How could an antibody grip a set of strands where greasy side chains lay right beside amides and charges of both signs? That was the problem posed by this site on a Mop domain-containing protein: covering the hydrocarbon also meant taking water away from its polar neighbours.

The target sequence was: MSQVPDASGVQIGAAAQALGVSVDTLRRWERDGRITFDRVGNRRSLPAAELARLLRERGTNTRSSARNRLTGVVVAVQRDGVMAQVDLACGPFRIVSLMSREAVDELDLKPGDTATASVKATTVVVERSG

The starting antibody Fv was: VH: QVQLQESGPGLVKPSETLSLTCTVSGFSITGYYWHWVRQAPGKGLEWLGVILPYGETSYNTPFTSRLTISVDTSKNQFSLKLSSVTAADTAVYYCARQLVKALDHWGQGTLVTVSS VL: EIVLTQSPDFQSVTPKEKVTITCRASQSVGSILHWYQQKPDQSPKLLIKHASYLDSGIPSRFSGSGSGTDFTLTINSLEAEDAATYYCQQNSSDPSTFGQGTKLEIK

The two are predicted to dock like this:
Amino acid sequence: MSQVPDASGVQIGAAAQALGVSVDTLRRWERDGRITFDRVGNRRSLPAAELARLLRERGTNTRSSARNRLTGVVVAVQRDGVMAQVDLACGPFRIVSLMSREAVDELDLKPGDTATASVKATTVVVERSG
Amino acid sequence: QVQLQESGPGLVKPSETLSLTCTVSGFSITGYYWHWVRQAPGKGLEWLGVILPYGETSYNTPFTSRLTISVDTSKNQFSLKLSSVTAADTAVYYCARQLVKALDHWGQGTLVTVSS
Amino acid sequence: EIVLTQSPDFQSVTPKEKVTITCRASQSVGSILHWYQQKPDQSPKLLIKHASYLDSGIPSRFSGSGSGTDFTLTINSLEAEDAATYYCQQNSSDPSTFGQGTKLEIK
């Protein structure tokens, strides 16, 4: 039986991964009425718009003009005479930022602090996995 | 005052494993990124890979199957192993520290010759 | 992989003259582009970091400029001790890469 994923929908496994929750959690949310899956054959498909709504709801209420915000924990801060490097652990990902030394000093970032990386859409590169 | 010194055998037979150690003195190895770079005789610099805090590594594409970089914090050292070497692996090998994306300290370099 | 192309490959120069070396990246590297000087039989030495900032102890006759894809290293009033090979390096994206090098010799 061929699987033809709807371009507007996301399979429950992929949706769970993107939301950072278990598949069982998403099933519980459906039972609770928080989300609605489409049925395509025997498979649950989460509409892309619904996934986008859920991602916005789980994000921080502190919004900036940048659309891509990644909240994590500072794991390293390095400074030289003019610049600084901040490493964030954002879930399974390490995000590295290069900033002016002054900016890091003003933020007073230390390992262990919670911080958010903001990334301009124009600098995000998408490549096919695998 | 940060000093880096590469050490290891200067001659390695083909198909064997090239193994080098970089000893860091004057500063703790923890909290920095550590690179290996090589330079074949008369040629330019070739980036091999980096080890990050907590042991994460990234390797240059041609070396992903043969290269291992590791750190020993108790000895303040990090190491390179390159398996299945050929004459093309003959080079001067450098270790280097990264500070804020730049390689600000380099070892003296050690020549490794791959020959029968 | 980001390819860095330096120009020229080789230049023979007269002391006290201005020297310009370029580095062009195949994709934008922002300002994460560094210059290294390597004298014969020596390790590379960090010269300029972040495109335009001199490392500690580097003479002010050296300067760097550029961002994105086009970068320049300038030596104002070349001195004999500046005879060396110069490399640019991007560390914006893995794998980190170096330019092929520019060798400067004194006439």
């Amino acid at each position: 039986m061929s699987q033809v994923p709807d371009a507007s929908g996301v399979q429950i496994g992929a949706a769970a991964q993107a939301l950072g929750v278990s598949v069982d959690t998403l099933r519980r949310w459906e039972r609770d009425g928080r989300i609605t899956f489409d049925r395509v054959g025997n498979r649950r498909s989460l509409p892309a718009a619904e996934l986008a709504r859920l991602l916005r709801e789980r994000g921080t209420n502190t919004r900036s003009s940048a659309r891509n915000r990644l909240t994590g924990v500072v794991v390293a801060v390095q400074r030289d005479g003019v610049m600084a490097q901040v490493d964030l652990a954002c879930g399974p990902f390490r995000i590295v930022s290069l900033m002016s030394r002054e900016a890091v000093d003003e933020l007073d970032l230390k390992p262990g602090d919670t911080a958010t990386a903001s990334v301009k859409a124009t600098t995000v590169v998408v490549e096919r996995s695998g | 005052q940060v000093q880096l010194q590469e050490s290891g055998p200067g001659l390695v037979k083909p198909s064997e494993t090239l193994s080098l150690t970089c000893t860091v003195s004057g500063f703790s190895i923890t909290g920095y990124y550590w690179h290996w770079v090589r330079q074949a005789p008369g040629k330019g610099l070739e980036w091999l890979g980096v080890i990050l805090p907590y042991g994460e590594t990234s390797y240059n594409t041609p070396f992903t199957s043969r290269l291992t970089i590791s750190v020993d914090t108790s000895k303040n050292q990090f190491s390179l192993k390159l398996s299945s070497v050929t004459a093309a692996d003959t080079a001067v090998y450098y270790c280097a520290r990264q500070l804020v994306k730049a390689l600000d300290h380099w070892g003296q370099g050690t020549l490794v010759t791959v020959s029968s | 992989e980001i390819v860095l192309t330096q120009s020229p490959d080789f230049q023979s120069v007269t002391p006290k003259e201005k020297v310009t070396i370029t580095c062009r990246a195949s994709q934008s590297v922002g300002s994460i582009l560094h210059w290294y000087q390597q004298k014969p039989d020596q390790s590379p030495k960090l010269l300029i970091k972040h495109a335009s900032y001199l490392d500690s102890g580097i003479p002010s006759r050296f300067s760097g400029s550029g961002s994105g894809t086009d970068f320049t290293l300038t030596i104002n009033s070349l001195e004999a001790e500046d005879a060396a090979t110069y490399y640019c390096q991007q560390n914006s994206s893995d794998p980190s890469t170096f330019g092929q090098g520019t060798k400067l010799e004194i006439k």

Every structure and every change in binding was predicted, not measured. Binder residues are marked HC or LC, for heavy or light chain, and numbered sequentially along each; unmarked residues are the target's.

The first variant changed HC L to A at position 52, HC Q to D at 98 and LC D to E at 55. It was expected to make no difference. HC A52 let go of R94, HC D98 and two other residues lost hydrogen bonds to Q85, and LC 55 stayed out of contact. Why these losses cost nothing was unclear, and the start remained the parent sequence.

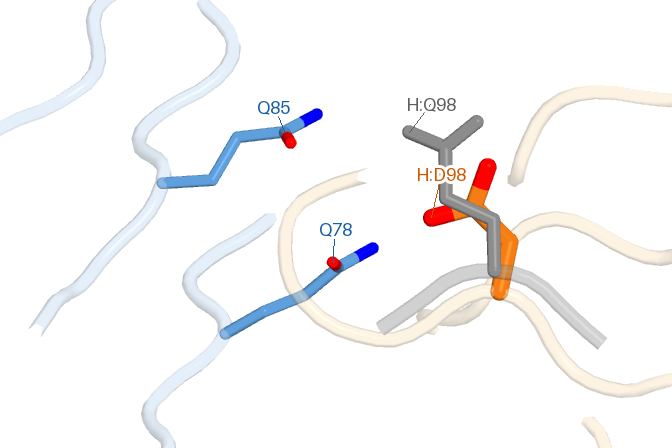
HC Q to D at position 98 beside Q78 and Q85, with the old side chain gray, the new orange and the target blue. Only one of the repeated predictions is pictured each time, with dashes for its possible hydrogen bonds; a bond that most other predictions lack is treated as absent in the text.

Next came HC Q to A at position 98, HC K to R at 101 and LC P to H at 95, which were expected to help. Both HC positions gave up hydrogen bonds to Q85, but HC R101 settled against L98, and LC D94 gained a salt bridge to R94. LC H95 made no lasting contact. The new packing and charge pairing perhaps outweighed the lost bonds, and this became the parent sequence.

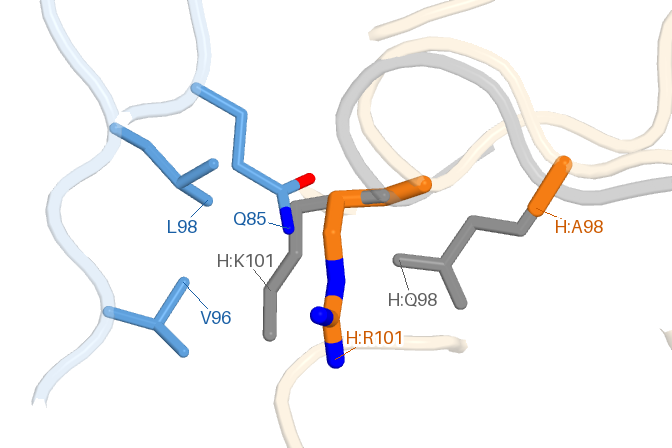
HC K to R at position 101 and Q to A at 98, with Q85, V96 and L98.

Changing HC Y to F at position 33, E to A at 56 and L to F at 99 was expected to hurt badly. No reliable complex emerged. The deleted groups had supplied HC Y33's hydrogen bonds to Q85, D87 and R94 and HC E56's salt bridge to R94, so lost polar pairing was a plausible cause.

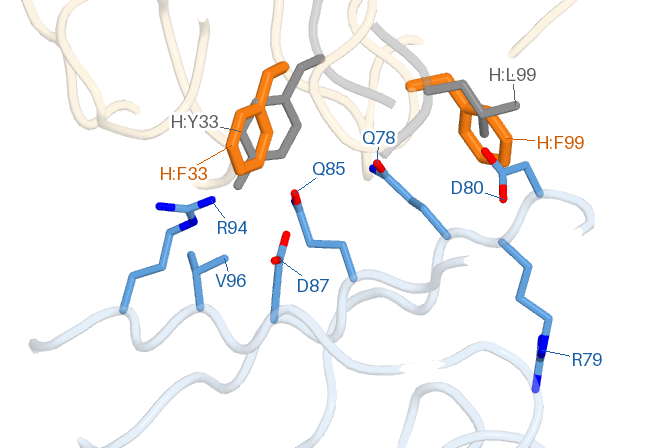
HC Y to F at position 33 and L to F at 99, with D80, Q85, D87 and R94.

HC Y to F at position 54, HC A to G at 98 and LC Y to T at 53 were together expected to hurt. HC F54 still met V75, but the smaller LC T53 fell short of V82, and LC H50 lost D80 and M83. The light chain's hold had probably loosened.

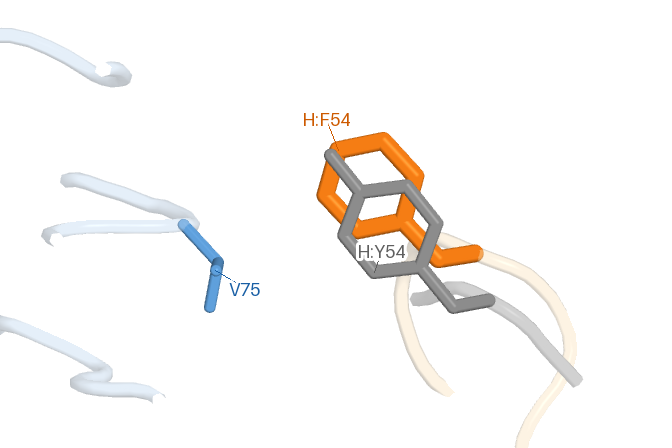
HC Y to F at position 54, beside V75.

With HC G to N at position 31, HC L to T at 99 and LC D to Y at 94, the change was expected to hurt. HC N31 bonded to the V77 backbone, but HC T99 only grazed D80. R94 lost its salt bridge to LC D94 and its hydrogen bond to HC Y33, apparently a poor exchange.

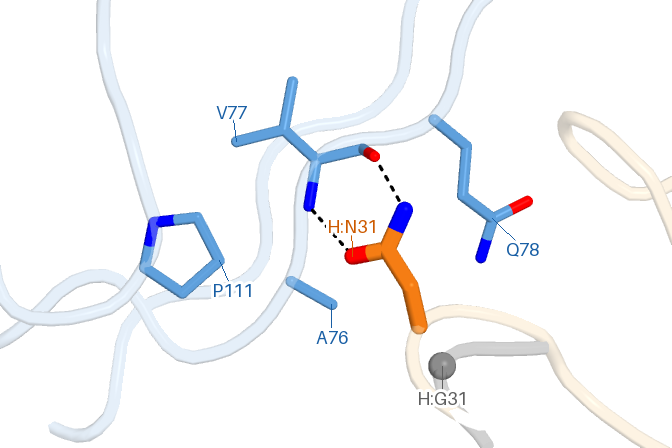
HC G to N at position 31, with A76, V77 and Q78.

Another variant took HC A to L at position 98, L to V at 99 and R to K at 101, and was expected to hurt. HC L98 added no packing, the shorter HC V99 left D80, and HC K101 still lay against target L98. These small shifts offered little explanation.

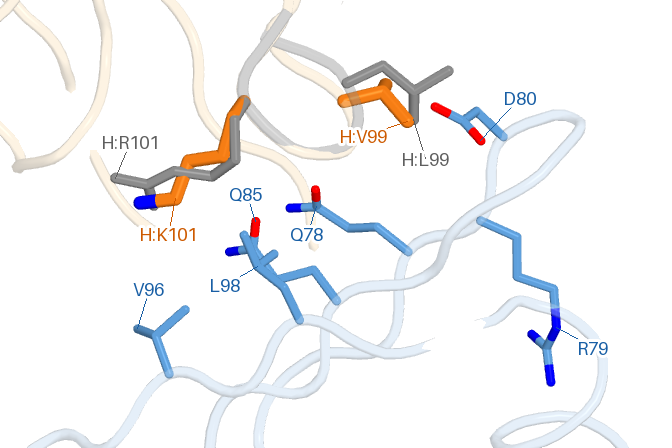
HC R to K at position 101 and L to V at 99, with Q78, D80 and L98.

Substituting HC L to R at position 52, A to Q at 98 and R to K at 101 was expected to hurt. HC R52 brought positive charge beside R94, suggesting repulsion. HC K101 slipped off L98, and LC H50 lost its bond to D80.

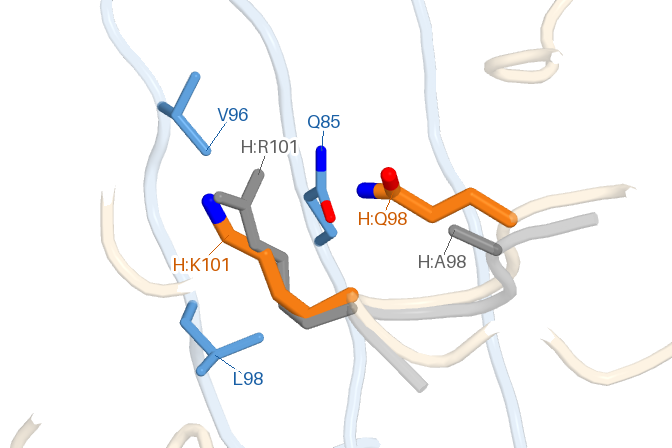
HC R to K at position 101 and A to Q at 98, with Q85, V96 and L98.

Then came HC Y to R at position 32, Y to Q at 33 and V to Y at 100, expected to hurt severely. The binder could not be placed with confidence. HC V100 had nestled among Q78, R79, D80, M83 and A84, where tyrosine may not have fitted, although losing HC Y33 could equally have mattered.

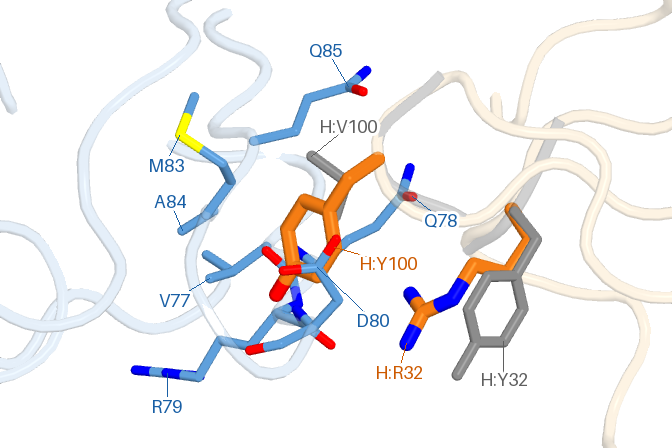
HC V to Y at position 100 and Y to R at 32, overlaid on the parent pose near Q78, D80 and M83.

HC Y to R at position 33, A to T at 98 and R to W at 101 were expected to hurt greatly. Without a trustworthy structure, the cause remained uncertain, but arginine seemed an awkward replacement for a tyrosine that had bonded to the positive R94.

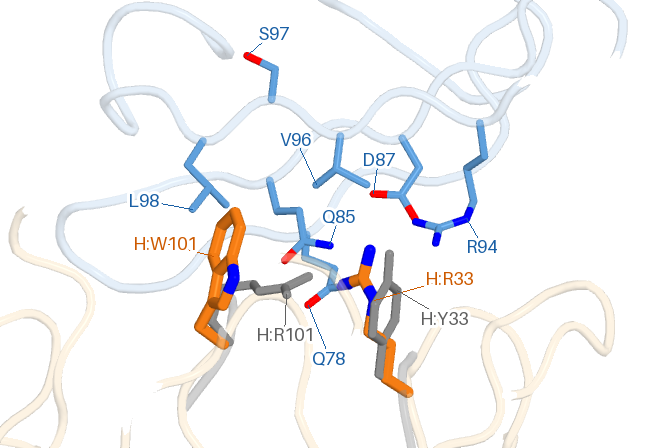
HC Y to R at position 33 and R to W at 101, overlaid on the parent pose near D87, R94 and L98.

Combining HC L to Y at position 99 with LC K to Y at 49 and LC Y to S at 53 was expected to hurt badly. The binding geometry was unresolved. In the parent sequence, HC L99 had leaned on D80, LC K49 had paired with its charge and LC Y53 had covered V82, so this target loop presumably lost several supports at once.

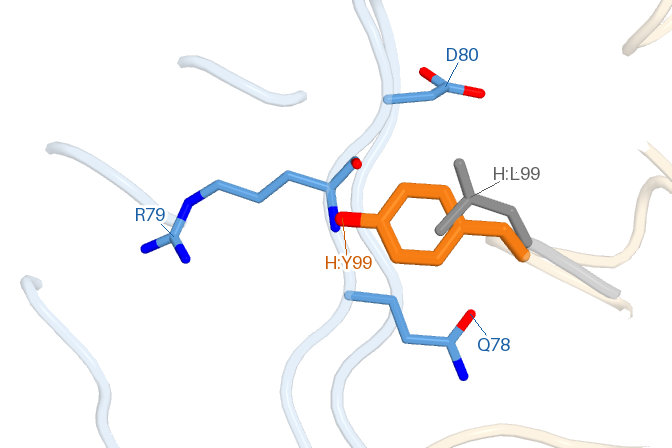
HC L to Y at position 99, overlaid on the parent pose near Q78, R79 and D80.

For HC Y to L at position 32, HC Y to R at 54 and LC Y to F at 53, the expected effect was neutral. Their respective contacts with Q78, V75 and V82 survived, suggesting that these hydroxyls were dispensable in this setting. The parent sequence was kept.

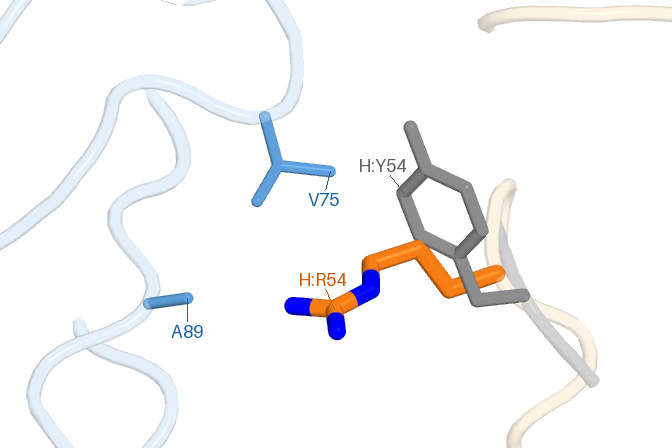
HC Y to R at position 54, with V75 and A89.

A variant with HC L to A at position 52, E to Y at 56 and L to F at 103 was expected to help. HC Y56 replaced a salt bridge with packing against R94, whose flat, charged end suits aromatic rings. Neither HC A52 nor HC F103 held the target, but HC Y54 now reached A76 and hydrogen-bonded to D87, possibly using room left by the leucine. No substitution could be credited alone, and all three entered the parent sequence.

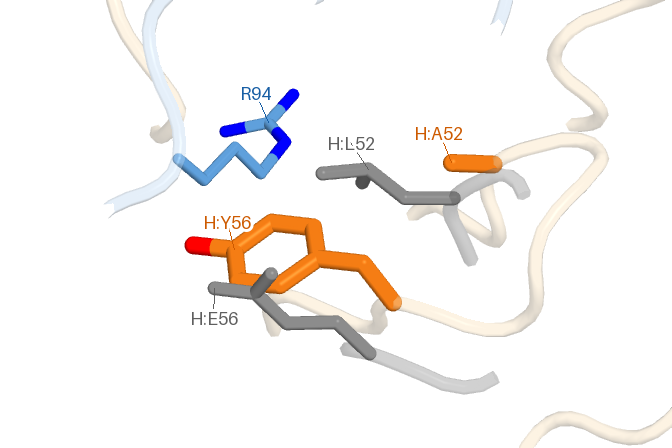
HC E to Y at position 56 and L to A at 52, beside R94.

Taking HC Y to N at position 32, Y to H at 33 and R to Q at 101 was expected to hurt. HC H33 kept bonds to D87 and R94, while HC Q101 took over at Q85. However, HC Y54 left A76 and D87, which may have been the costlier change.

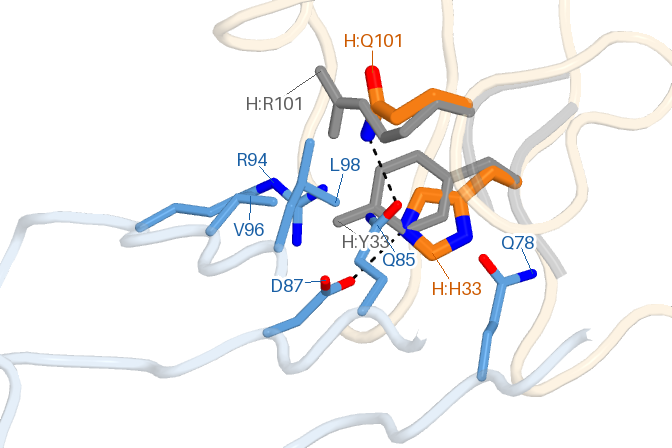
HC Y to H at position 33 and R to Q at 101 near Q85, D87 and R94, with the parent overlaid on the new pose.

Reverting HC Y to E at position 56, HC R to K at 101 and LC H to P at 95 was expected to hurt severely. The HC E56 salt bridge to R94 returned, but the hydrogen bonds from HC Y33 to Q85 and HC Y54 to D87 disappeared. Charge pairing apparently could not replace that tyrosine network.

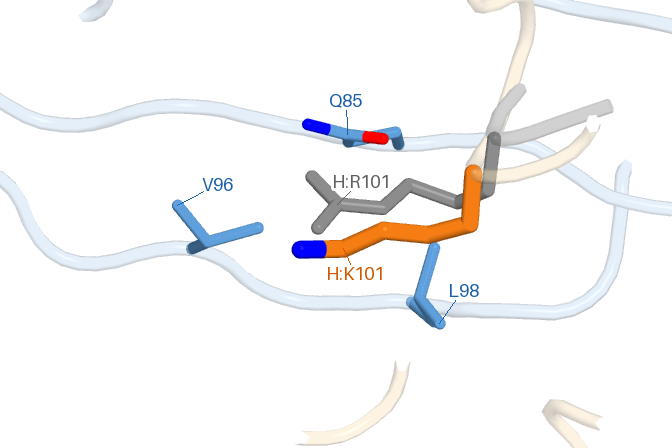
HC R to K at position 101, with Q85, V96 and L98.

HC G to E at position 31, Y to S at 56 and V to L at 100 were expected to hurt greatly. HC E31 merely brushed Q78, while HC L100 extended its packing to Q85 and L98. That gain was seemingly outweighed as HC S56 lost R94 and the tyrosine bonds to Q85 and from HC Y54 to D87 broke.

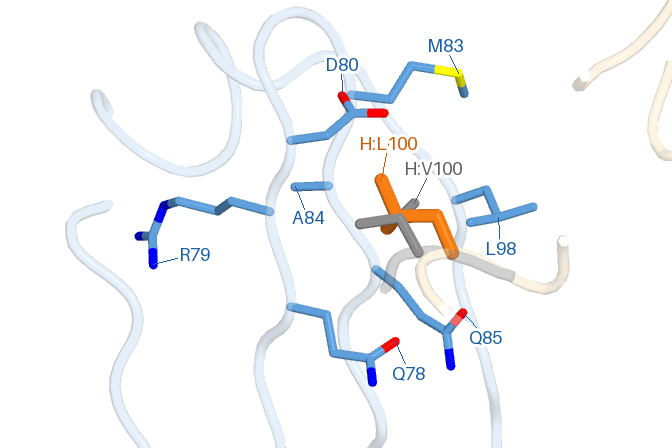
HC V to L at position 100, with Q78, M83, Q85 and L98.

Introducing HC Y to D at position 56, A to D at 98 and R to M at 101 was expected to hurt badly. HC D56 formed a salt bridge to R94, and HC M101 removed a nearby like charge. Yet HC Y33 and HC Y54 lost their bonds to R94, and HC D98 its backbone bond to Q78, suggesting that geometry mattered more than net charge.

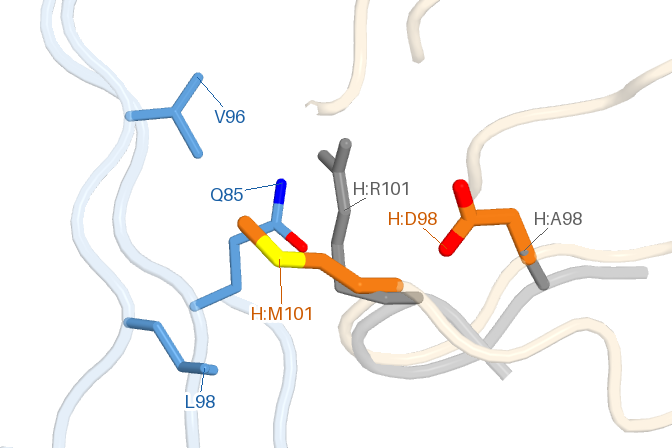
HC R to M at position 101 and A to D at 98, with Q85, V96 and L98.

With HC Y to I at position 56, A to E at 98 and R to M at 101, the variant was expected to hurt severely. HC M101 gained contact with Q85, but HC I56 scarcely reached R94, HC Y33 lost Q85, and HC Y54 lost its D87 bond. Aliphatic bulk seemed a poor substitute for the ring, though the acid at HC 98 may have contributed.

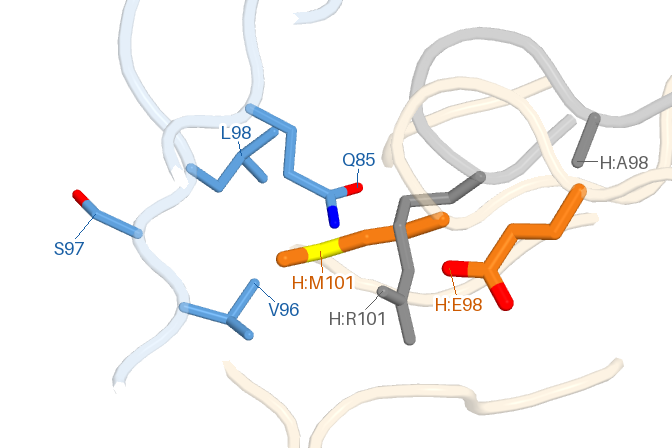
HC R to M at position 101 and A to E at 98, with Q85, S97 and L98.

The best design carried HC A52, Y56, A98, R101 and F103 with LC H95. It was predicted to bind far better than the start, with moderate confidence in the modelled interface.

Its sequence was: VH: QVQLQESGPGLVKPSETLSLTCTVSGFSITGYYWHWVRQAPGKGLEWLGVIAPYGYTSYNTPFTSRLTISVDTSKNQFSLKLSSVTAADTAVYYCARALVRAFDHWGQGTLVTVSS VL: EIVLTQSPDFQSVTPKEKVTITCRASQSVGSILHWYQQKPDQSPKLLIKHASYLDSGIPSRFSGSGSGTDFTLTINSLEAEDAATYYCQQNSSDHSTFGQGTKLEIK

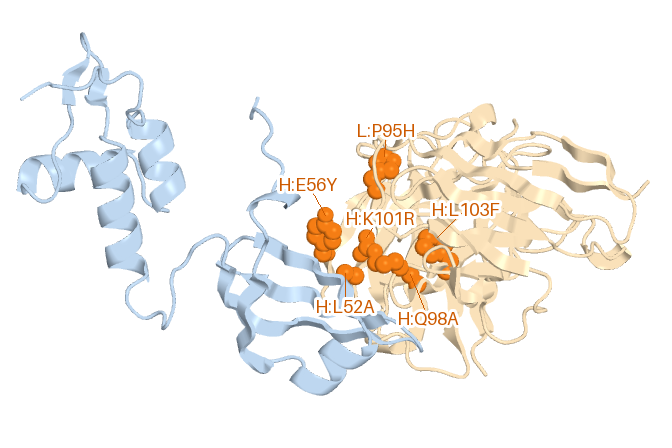
The final complex, with the target pale blue, the binder pale orange and the substituted side chains as orange spheres.

The predictions favored tyrosines around D87 and R94: hydrogen-bonding ones at HC 33 and 54, and a packing ring at HC 56, with a salt bridge from LC D94 to R94. In the central heavy-chain loop, they favored a small alanine at HC 98, leucine at HC 99 against Q78, a compact valine at HC 100 and arginine at HC 101 against L98. The target loop was best served by LC K49 and LC H50 at D80 and an aromatic at LC 53 over V82.

Because substitutions came in groups, the warnings remained inferences: avoid replacing HC Y33, putting positive charge at HC 52, enlarging HC V100 or stripping the partners of D80 and V82. Once the tyrosine network had formed, the predictions also argued against trading the HC 56 ring for an acid, even when a salt bridge resulted.